Nanobody design against a HIT family protein from Alphaproteobacteria

This site posed a problem of mixed chemistry: a largely helical surface where greasy side chains lay among acidic and basic ones. A binder had to cover the nonpolar parts while accommodating the charges around them. All structures and binding effects here were computed, and nothing was measured in the laboratory.

The target, a HIT family protein: MTDTAQFTLHPRLAADCEVVMDLPISRLLLIRDARYPWIILVPRHPHLKELHQLNESDYRELAGEIKIASQLMAELFKADKVNVGALGNLVPQLHIHVIARNIGDAAWPGPVWGQGEAEAYDAGELEKRSQRIRDAFTKIYSTS

The starting nanobody: EVQLVESGGGLVQAGGSLRLSCVASGIISESDAMAWYRQPPGNERDWVATIYFGYINYADSVKGRFTVSRDNAKNTLYLQMNSLEPEDTATYYCWDINDNIWGQGTLVTVSS

Modelled complex:
């Protein structure tokens, strides 16, 4: 049975994030919050809400994307820790957060969700960070 | 902890070829993203090539001249360098991206 709908980003993700690029499975996003280097992987499957709904091949590929994202974010931002999570209570579309964390950042040592208010990037800084992230990923996944 | 050791560097004339090896002390596989970088004298490290499963990517400056490959049975990453130019002179490093482990480097000198 073929899927009858095209993949589209949930409106809240589209509003809150800059699209960086597409990976083999996921659309890679950068959230508009300057407090943290914070990316989101959104598998490009229509109606996908949970990790367990992926077939085995796509699940393994997504796991690889998360692993690569974790290492690249850690290296790019000299992270003390990387936080990885999927919280779909408000935005049901499956999306996986990968966040570079440093000791003393705004929410340290707690999770970033629900903590304070998003800080807008200064002019041009969102685009610069987006390009740094894109450059790192294209060294591994040249085209998506 | 995995250690990486590069070898195969040396002095070569412009237009020549060298093959570099990066031997890992532990098992590496297709799931380990591996890269070659180089550091020209007095400069920052520059990306050369990355290999991860079937994804193989090169810096524009080396495309068509350099080829990265791996032999998982030997836990070895290779960099075949052809048509070498003096601008390729650098210390070459391999990098295990997933574990963030760097080798010690091997010097390549390309004379005119």

Numbering ran sequentially along each chain, without an antibody numbering scheme. In the starting model, the binder's CDR2 and framework W47 lay against the target's C-terminal stretch, K139 to S142, with binder Y52 also reaching target I68. CDR3 touched target K67, E75 and I140. Each variant was built on the current lead, initially this starting design.

N98P left the binder's predicted hold on the target far looser. In CDR3, N98 had rested against target K67, whereas the proline variant could not be placed reliably. Proline removes the polar side chain and restricts the backbone, and either may have disturbed the loop.

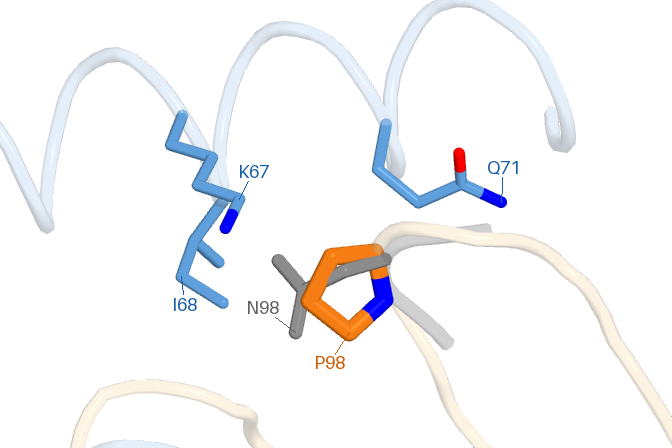
N98P near target K67, I68 and Q71, with the old side chain gray, the new one orange and target residues blue. Throughout, dashed lines are the polar contacts of just the one model drawn; some don't hold up in repeat predictions, and the text doesn't count them.

Carrying I97P, the nanobody was probably a much weaker binder than the current lead. I97, also in CDR3, had packed against target I140, and no dependable pose remained. Proline has less reach and no backbone NH, so it plausibly compromised both packing and loop shape.

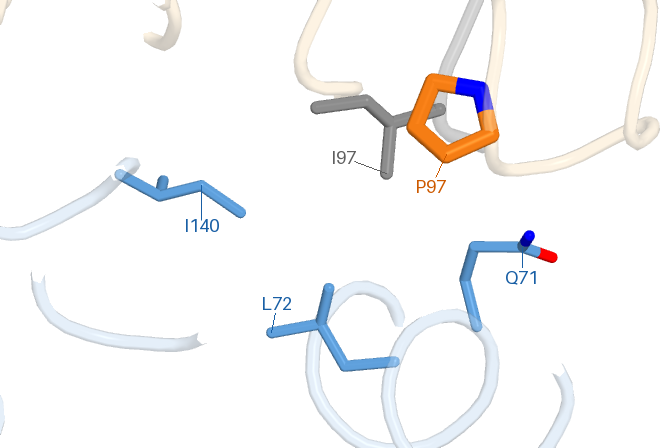
I97P laid onto the earlier pose, with target Q71, L72 and I140.

The N57D variant lost a great deal of predicted affinity. N57 in CDR2 had hydrogen-bonded to target S142 and to the backbone of target K139 and I140. Aspartate has nearly the same shape but cannot donate a hydrogen bond to a backbone carbonyl, which may explain why no convincing complex emerged.

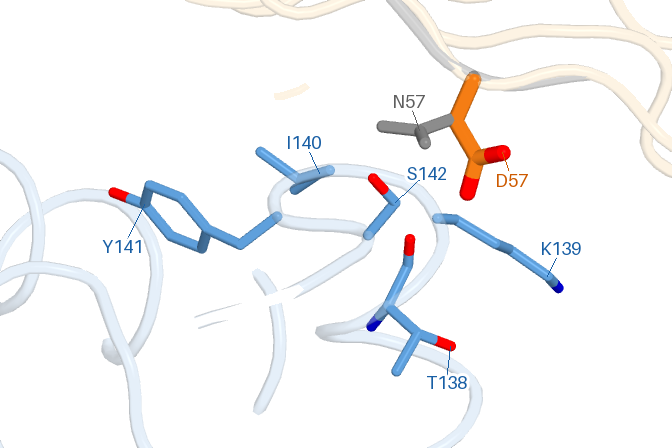
N57D laid onto the earlier pose, with target T138 through S142.

N98D loosened the modelled grip sharply. An acid might seem a natural partner for target K67, which binder N98 had touched, yet the variant found no reliable pose. Together with the proline result, this suggested that the loop relied on the neutral amide, though the contacts did not show why.

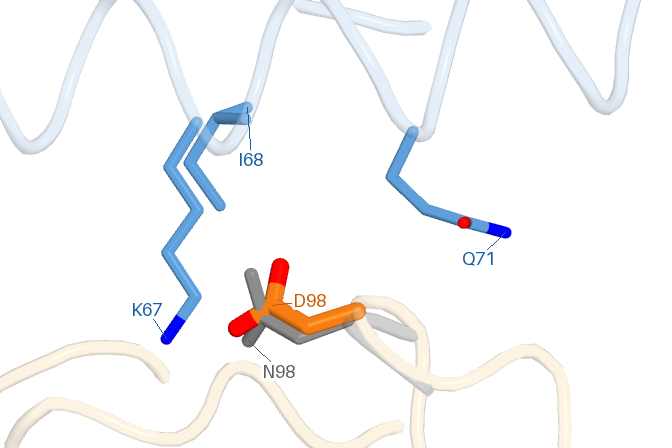
N98D laid onto the earlier pose, with target K67, I68 and Q71.

With T50V, the nanobody was expected to bind far more weakly. T50 in CDR2 had packed against target K139 and I140 and hydrogen-bonded to the K139 backbone. Valine keeps the shape but swaps the hydroxyl for a methyl, so the uncertain placement that followed pointed to a need for that polar group.

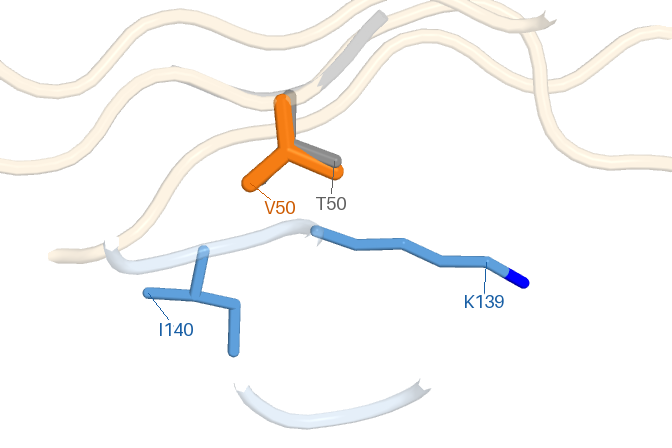
T50V beside target K139 and I140.

The G54R variant gained predicted affinity and became the current lead. Glycine at this CDR2 position had made no consistent contact, while arginine reached target E61 and formed a salt bridge. Binder Y55 also gained a hydrogen bond to E61, and the backbone of binder S31 one to target K67. The new charge pair probably helped settle the surrounding loops.

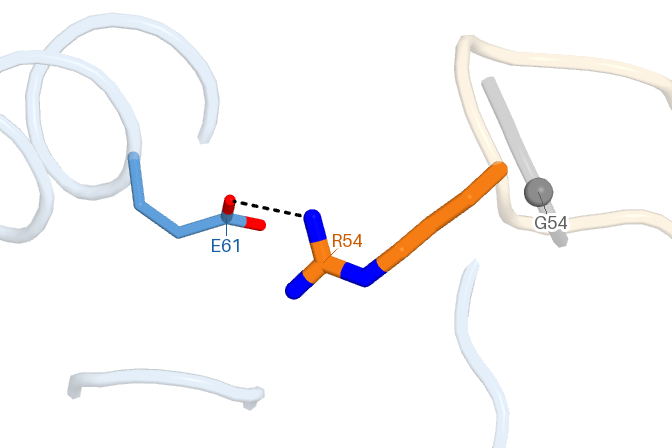
G54R beside target E61.

N57Y left the computed hold far looser than that of the current lead. Binder N57 had been hydrogen-bonded to the backbone of target I140, and the tyrosine variant had no trustworthy pose. A bulky ring could apparently no more replace the small amide than aspartate could.

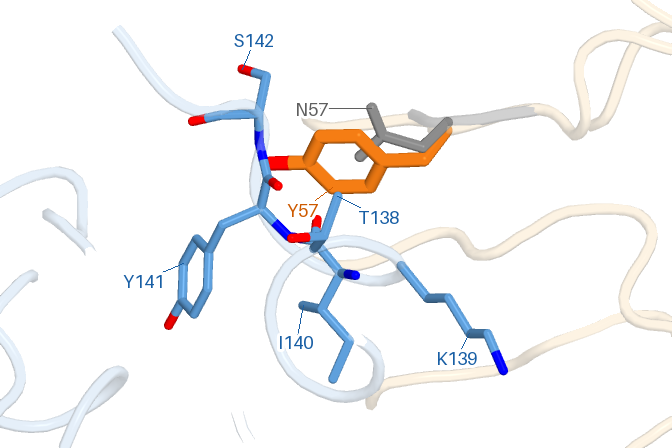
N57Y laid onto the earlier pose, with target T138 through S142.

Carrying S31D, the binder was predicted to be about as strong as the current lead. S31 in CDR1 had hydrogen-bonded through its backbone to target K67, whereas aspartate only grazed that lysine. The added charge formed no salt bridge, and the mutation was not kept.

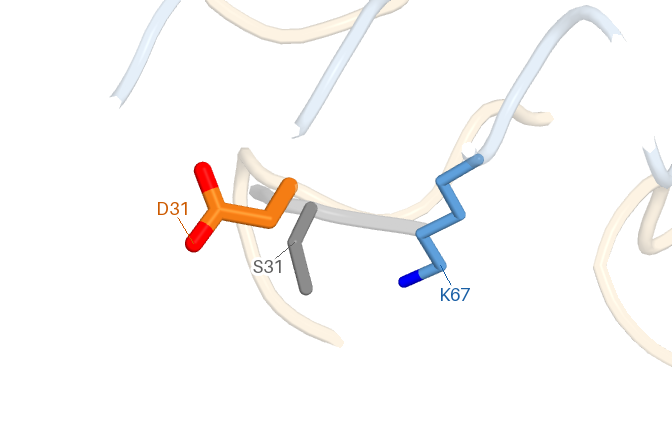
S31D near target K67.

The F53R variant gained affinity in the predictions and took over as the current lead, now G54R + F53R. The CDR2 phenylalanine had had no lasting contact with the target, while arginine formed a salt bridge with target E61. A long cationic side chain evidently suited the approach to this acid better than an idle ring.

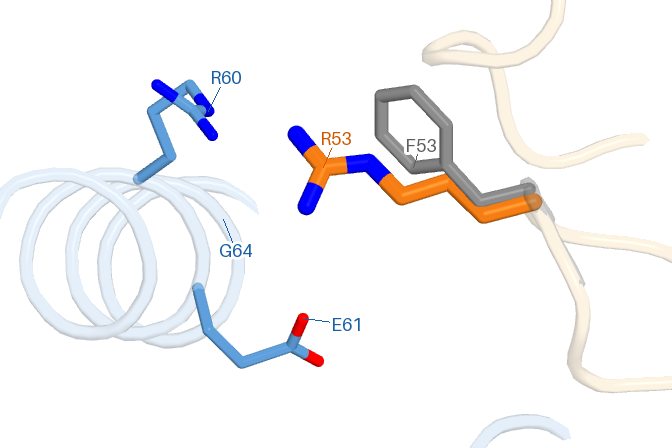
F53R with target R60, E61 and G64.

Y52R greatly weakened the predicted hold. Y52 in CDR2 had packed against target I68, I140 and Y141, and with arginine the binder could not be positioned with confidence. The swap removed an aromatic ring from a nonpolar patch and offered it a charge, probably a poor exchange.

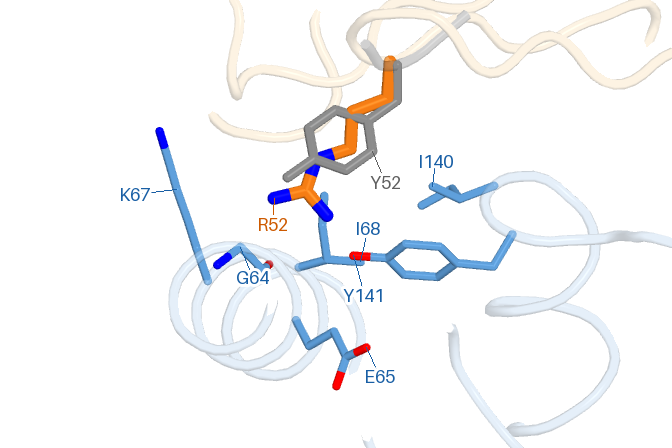
Y52R laid onto the earlier pose, with target G64, E65, K67, I68, I140 and Y141.

Bearing Y52I, the nanobody was probably a far weaker binder than the current lead. Isoleucine kept the position hydrophobic but gave no credible pose. A shorter, branched side chain presumably could not span target I68, I140 and Y141 as the flat ring had.

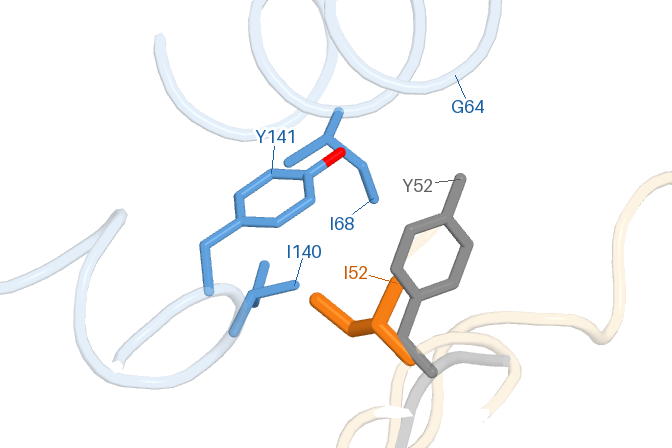
Y52I laid onto the earlier pose, with target G64, I68, I140 and Y141.

The I97V variant lost predicted affinity. Binder I97 had packed against target I140 and made a backbone hydrogen bond to target Q71. Valine merely leaned on Q71, and binder T50 also lost its packing against target K139. As with proline, the shorter side chain seemed unable to do isoleucine's job at I140.

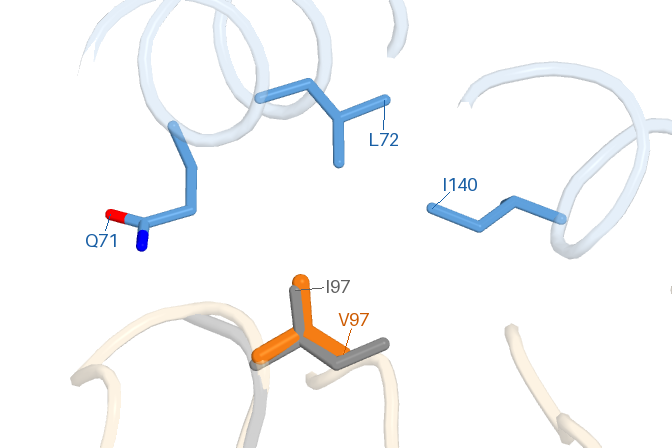
I97V with target Q71, L72 and I140.

N57D, now made alongside both arginines, again left the modelled hold far looser. Binder N57 had touched target K139 and S142 and bonded to the backbone of I140, and the aspartate variant once more lacked a dependable pose. The added charge pairs at E61 did not appear to compensate for losing this amide.

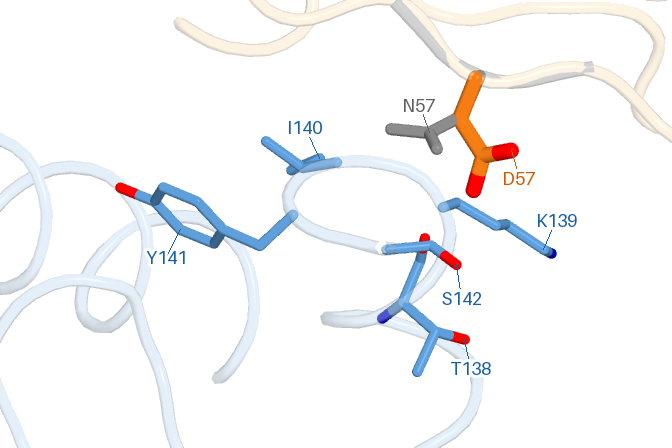
N57D laid onto the earlier pose, with target T138 through S142.

Carrying Y52F, the binder was probably no different in strength from the current lead, which stayed in place. Phenylalanine kept the packing against target I68, I140 and Y141 and added G64. Binder R53 traded its salt bridge with target E61 for a hydrogen bond to the backbone of target R60. The ring, rather than its hydroxyl, seemed to be what mattered.

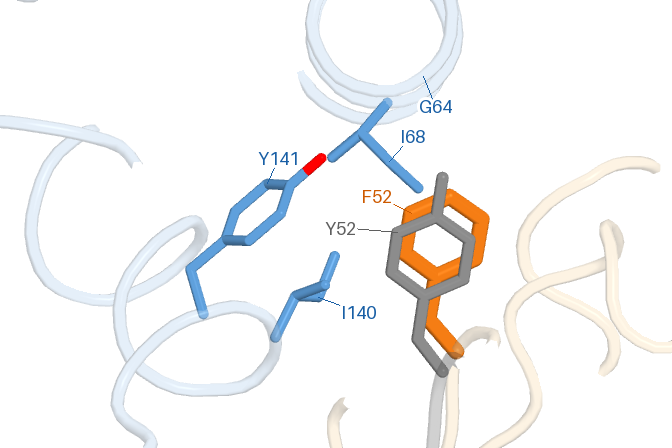
Y52F with target G64, I68, I140 and Y141.

The N100D variant gave up predicted affinity. N100 in CDR3 had only brushed target Q71 and E75, but aspartate put a negative charge close to E75. Repulsion was the likely cost, even at this peripheral position.

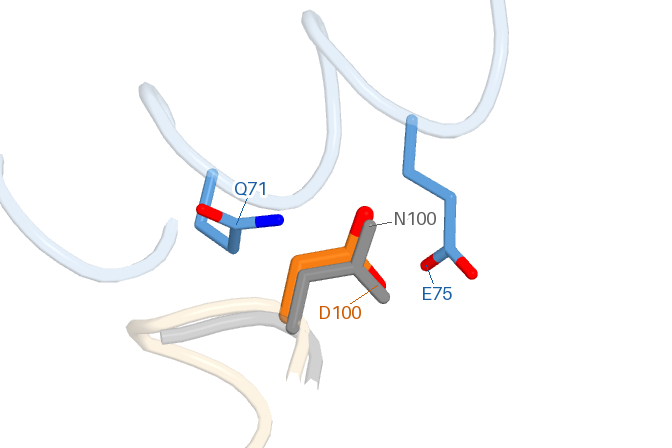
N100D near target Q71 and E75.

A33E left the expected grip much looser. A33 in CDR1 had lightly touched target I68, and the glutamate variant could not be placed with any certainty. A larger, charged side chain probably had neither room nor a polar partner beside that isoleucine.

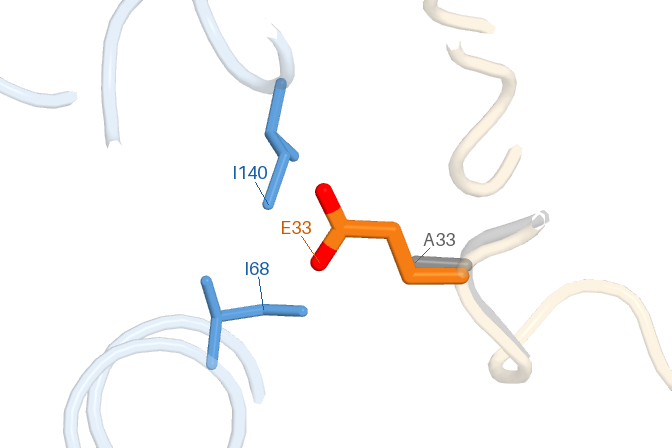
A33E laid onto the earlier pose, with target I68 and I140.

With Y52S, the nanobody was predicted to be a much weaker binder, and its pose was unresolved. Serine offered a hydroxyl but almost none of the surface that had covered target I68, I140 and Y141. This fitted the other substitutions here, among which only the aromatic one was tolerated.

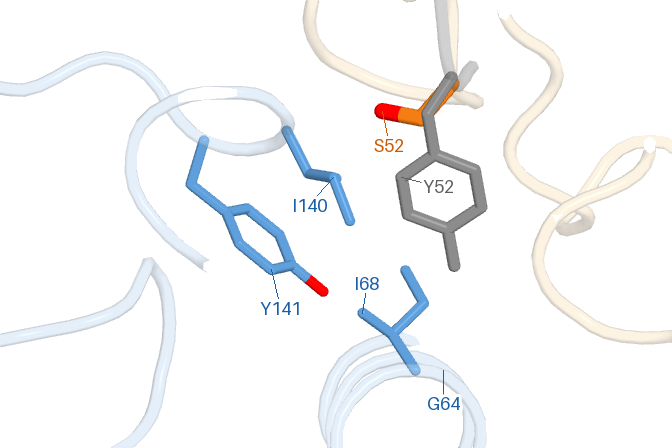
Y52S with target G64, I68, I140 and Y141.

The S31D variant, this time built on G54R + F53R, gained predicted affinity and became the current lead. Binder S31 had only skimmed target K67, while aspartate formed a salt bridge with target R60. Binder R53 also came near R60, a like-charge approach that the new acid may have offset. The same mutation had been neutral before F53R, so its value apparently depended on that neighbor.

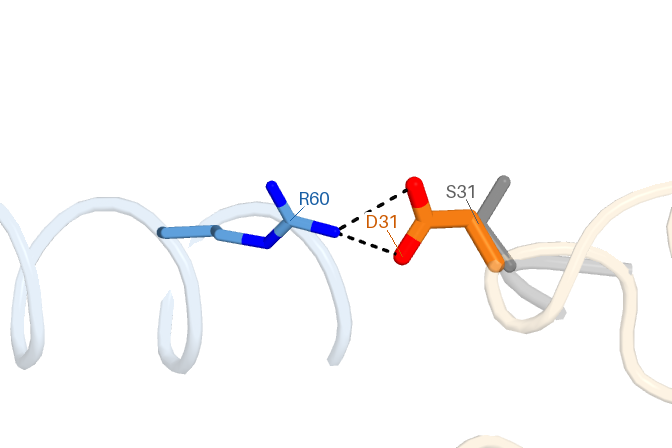
S31D beside target R60.

The best design overall carried S31D + F53R + G54R and was predicted to bind far better than the start, although its modelled interface was only moderately certain. In that model, binder E30 and D31 both paired with target R60, binder R54 paired with target E61, and binder N100 hydrogen-bonded to target E75. Binder R53 no longer showed its salt bridge to E61.

The final sequence: EVQLVESGGGLVQAGGSLRLSCVASGIISEDDAMAWYRQPPGNERDWVATIYRRYINYADSVKGRFTVSRDNAKNTLYLQMNSLEPEDTATYYCWDINDNIWGQGTLVTVSS

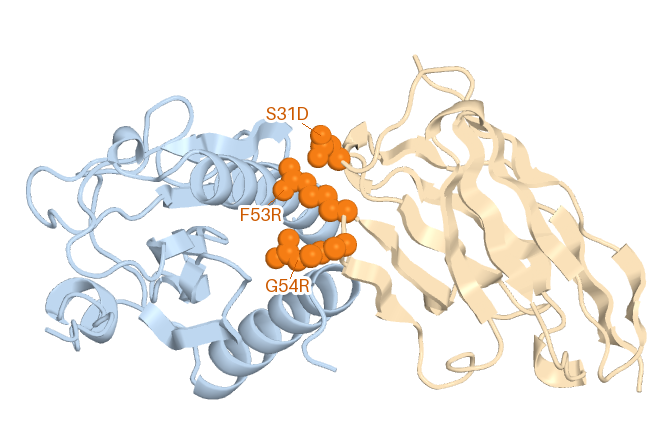
The whole final complex, target pale blue and binder pale orange, with side chains that differ from the start as orange spheres.

The predictions favored preserving the central contacts and adding charge pairs at their edge. On the binder, that meant an aromatic ring at 52 over target I68, I140 and Y141, and isoleucine at 97 against I140. It also meant a hydroxyl at 50 and a neutral amide at 57 for the target backbone at K139 and I140, with asparagine retained at 98 beside target K67. The predicted gains came from arginines at binder 54 and 53, near target E61, and then an acid at 31 facing target R60. The predictions disfavored nonaromatic residues at 52, a shorter side chain at 97, proline at 97 or 98, valine at 50, tyrosine at 57, and acids at 33, 57, 98 or 100.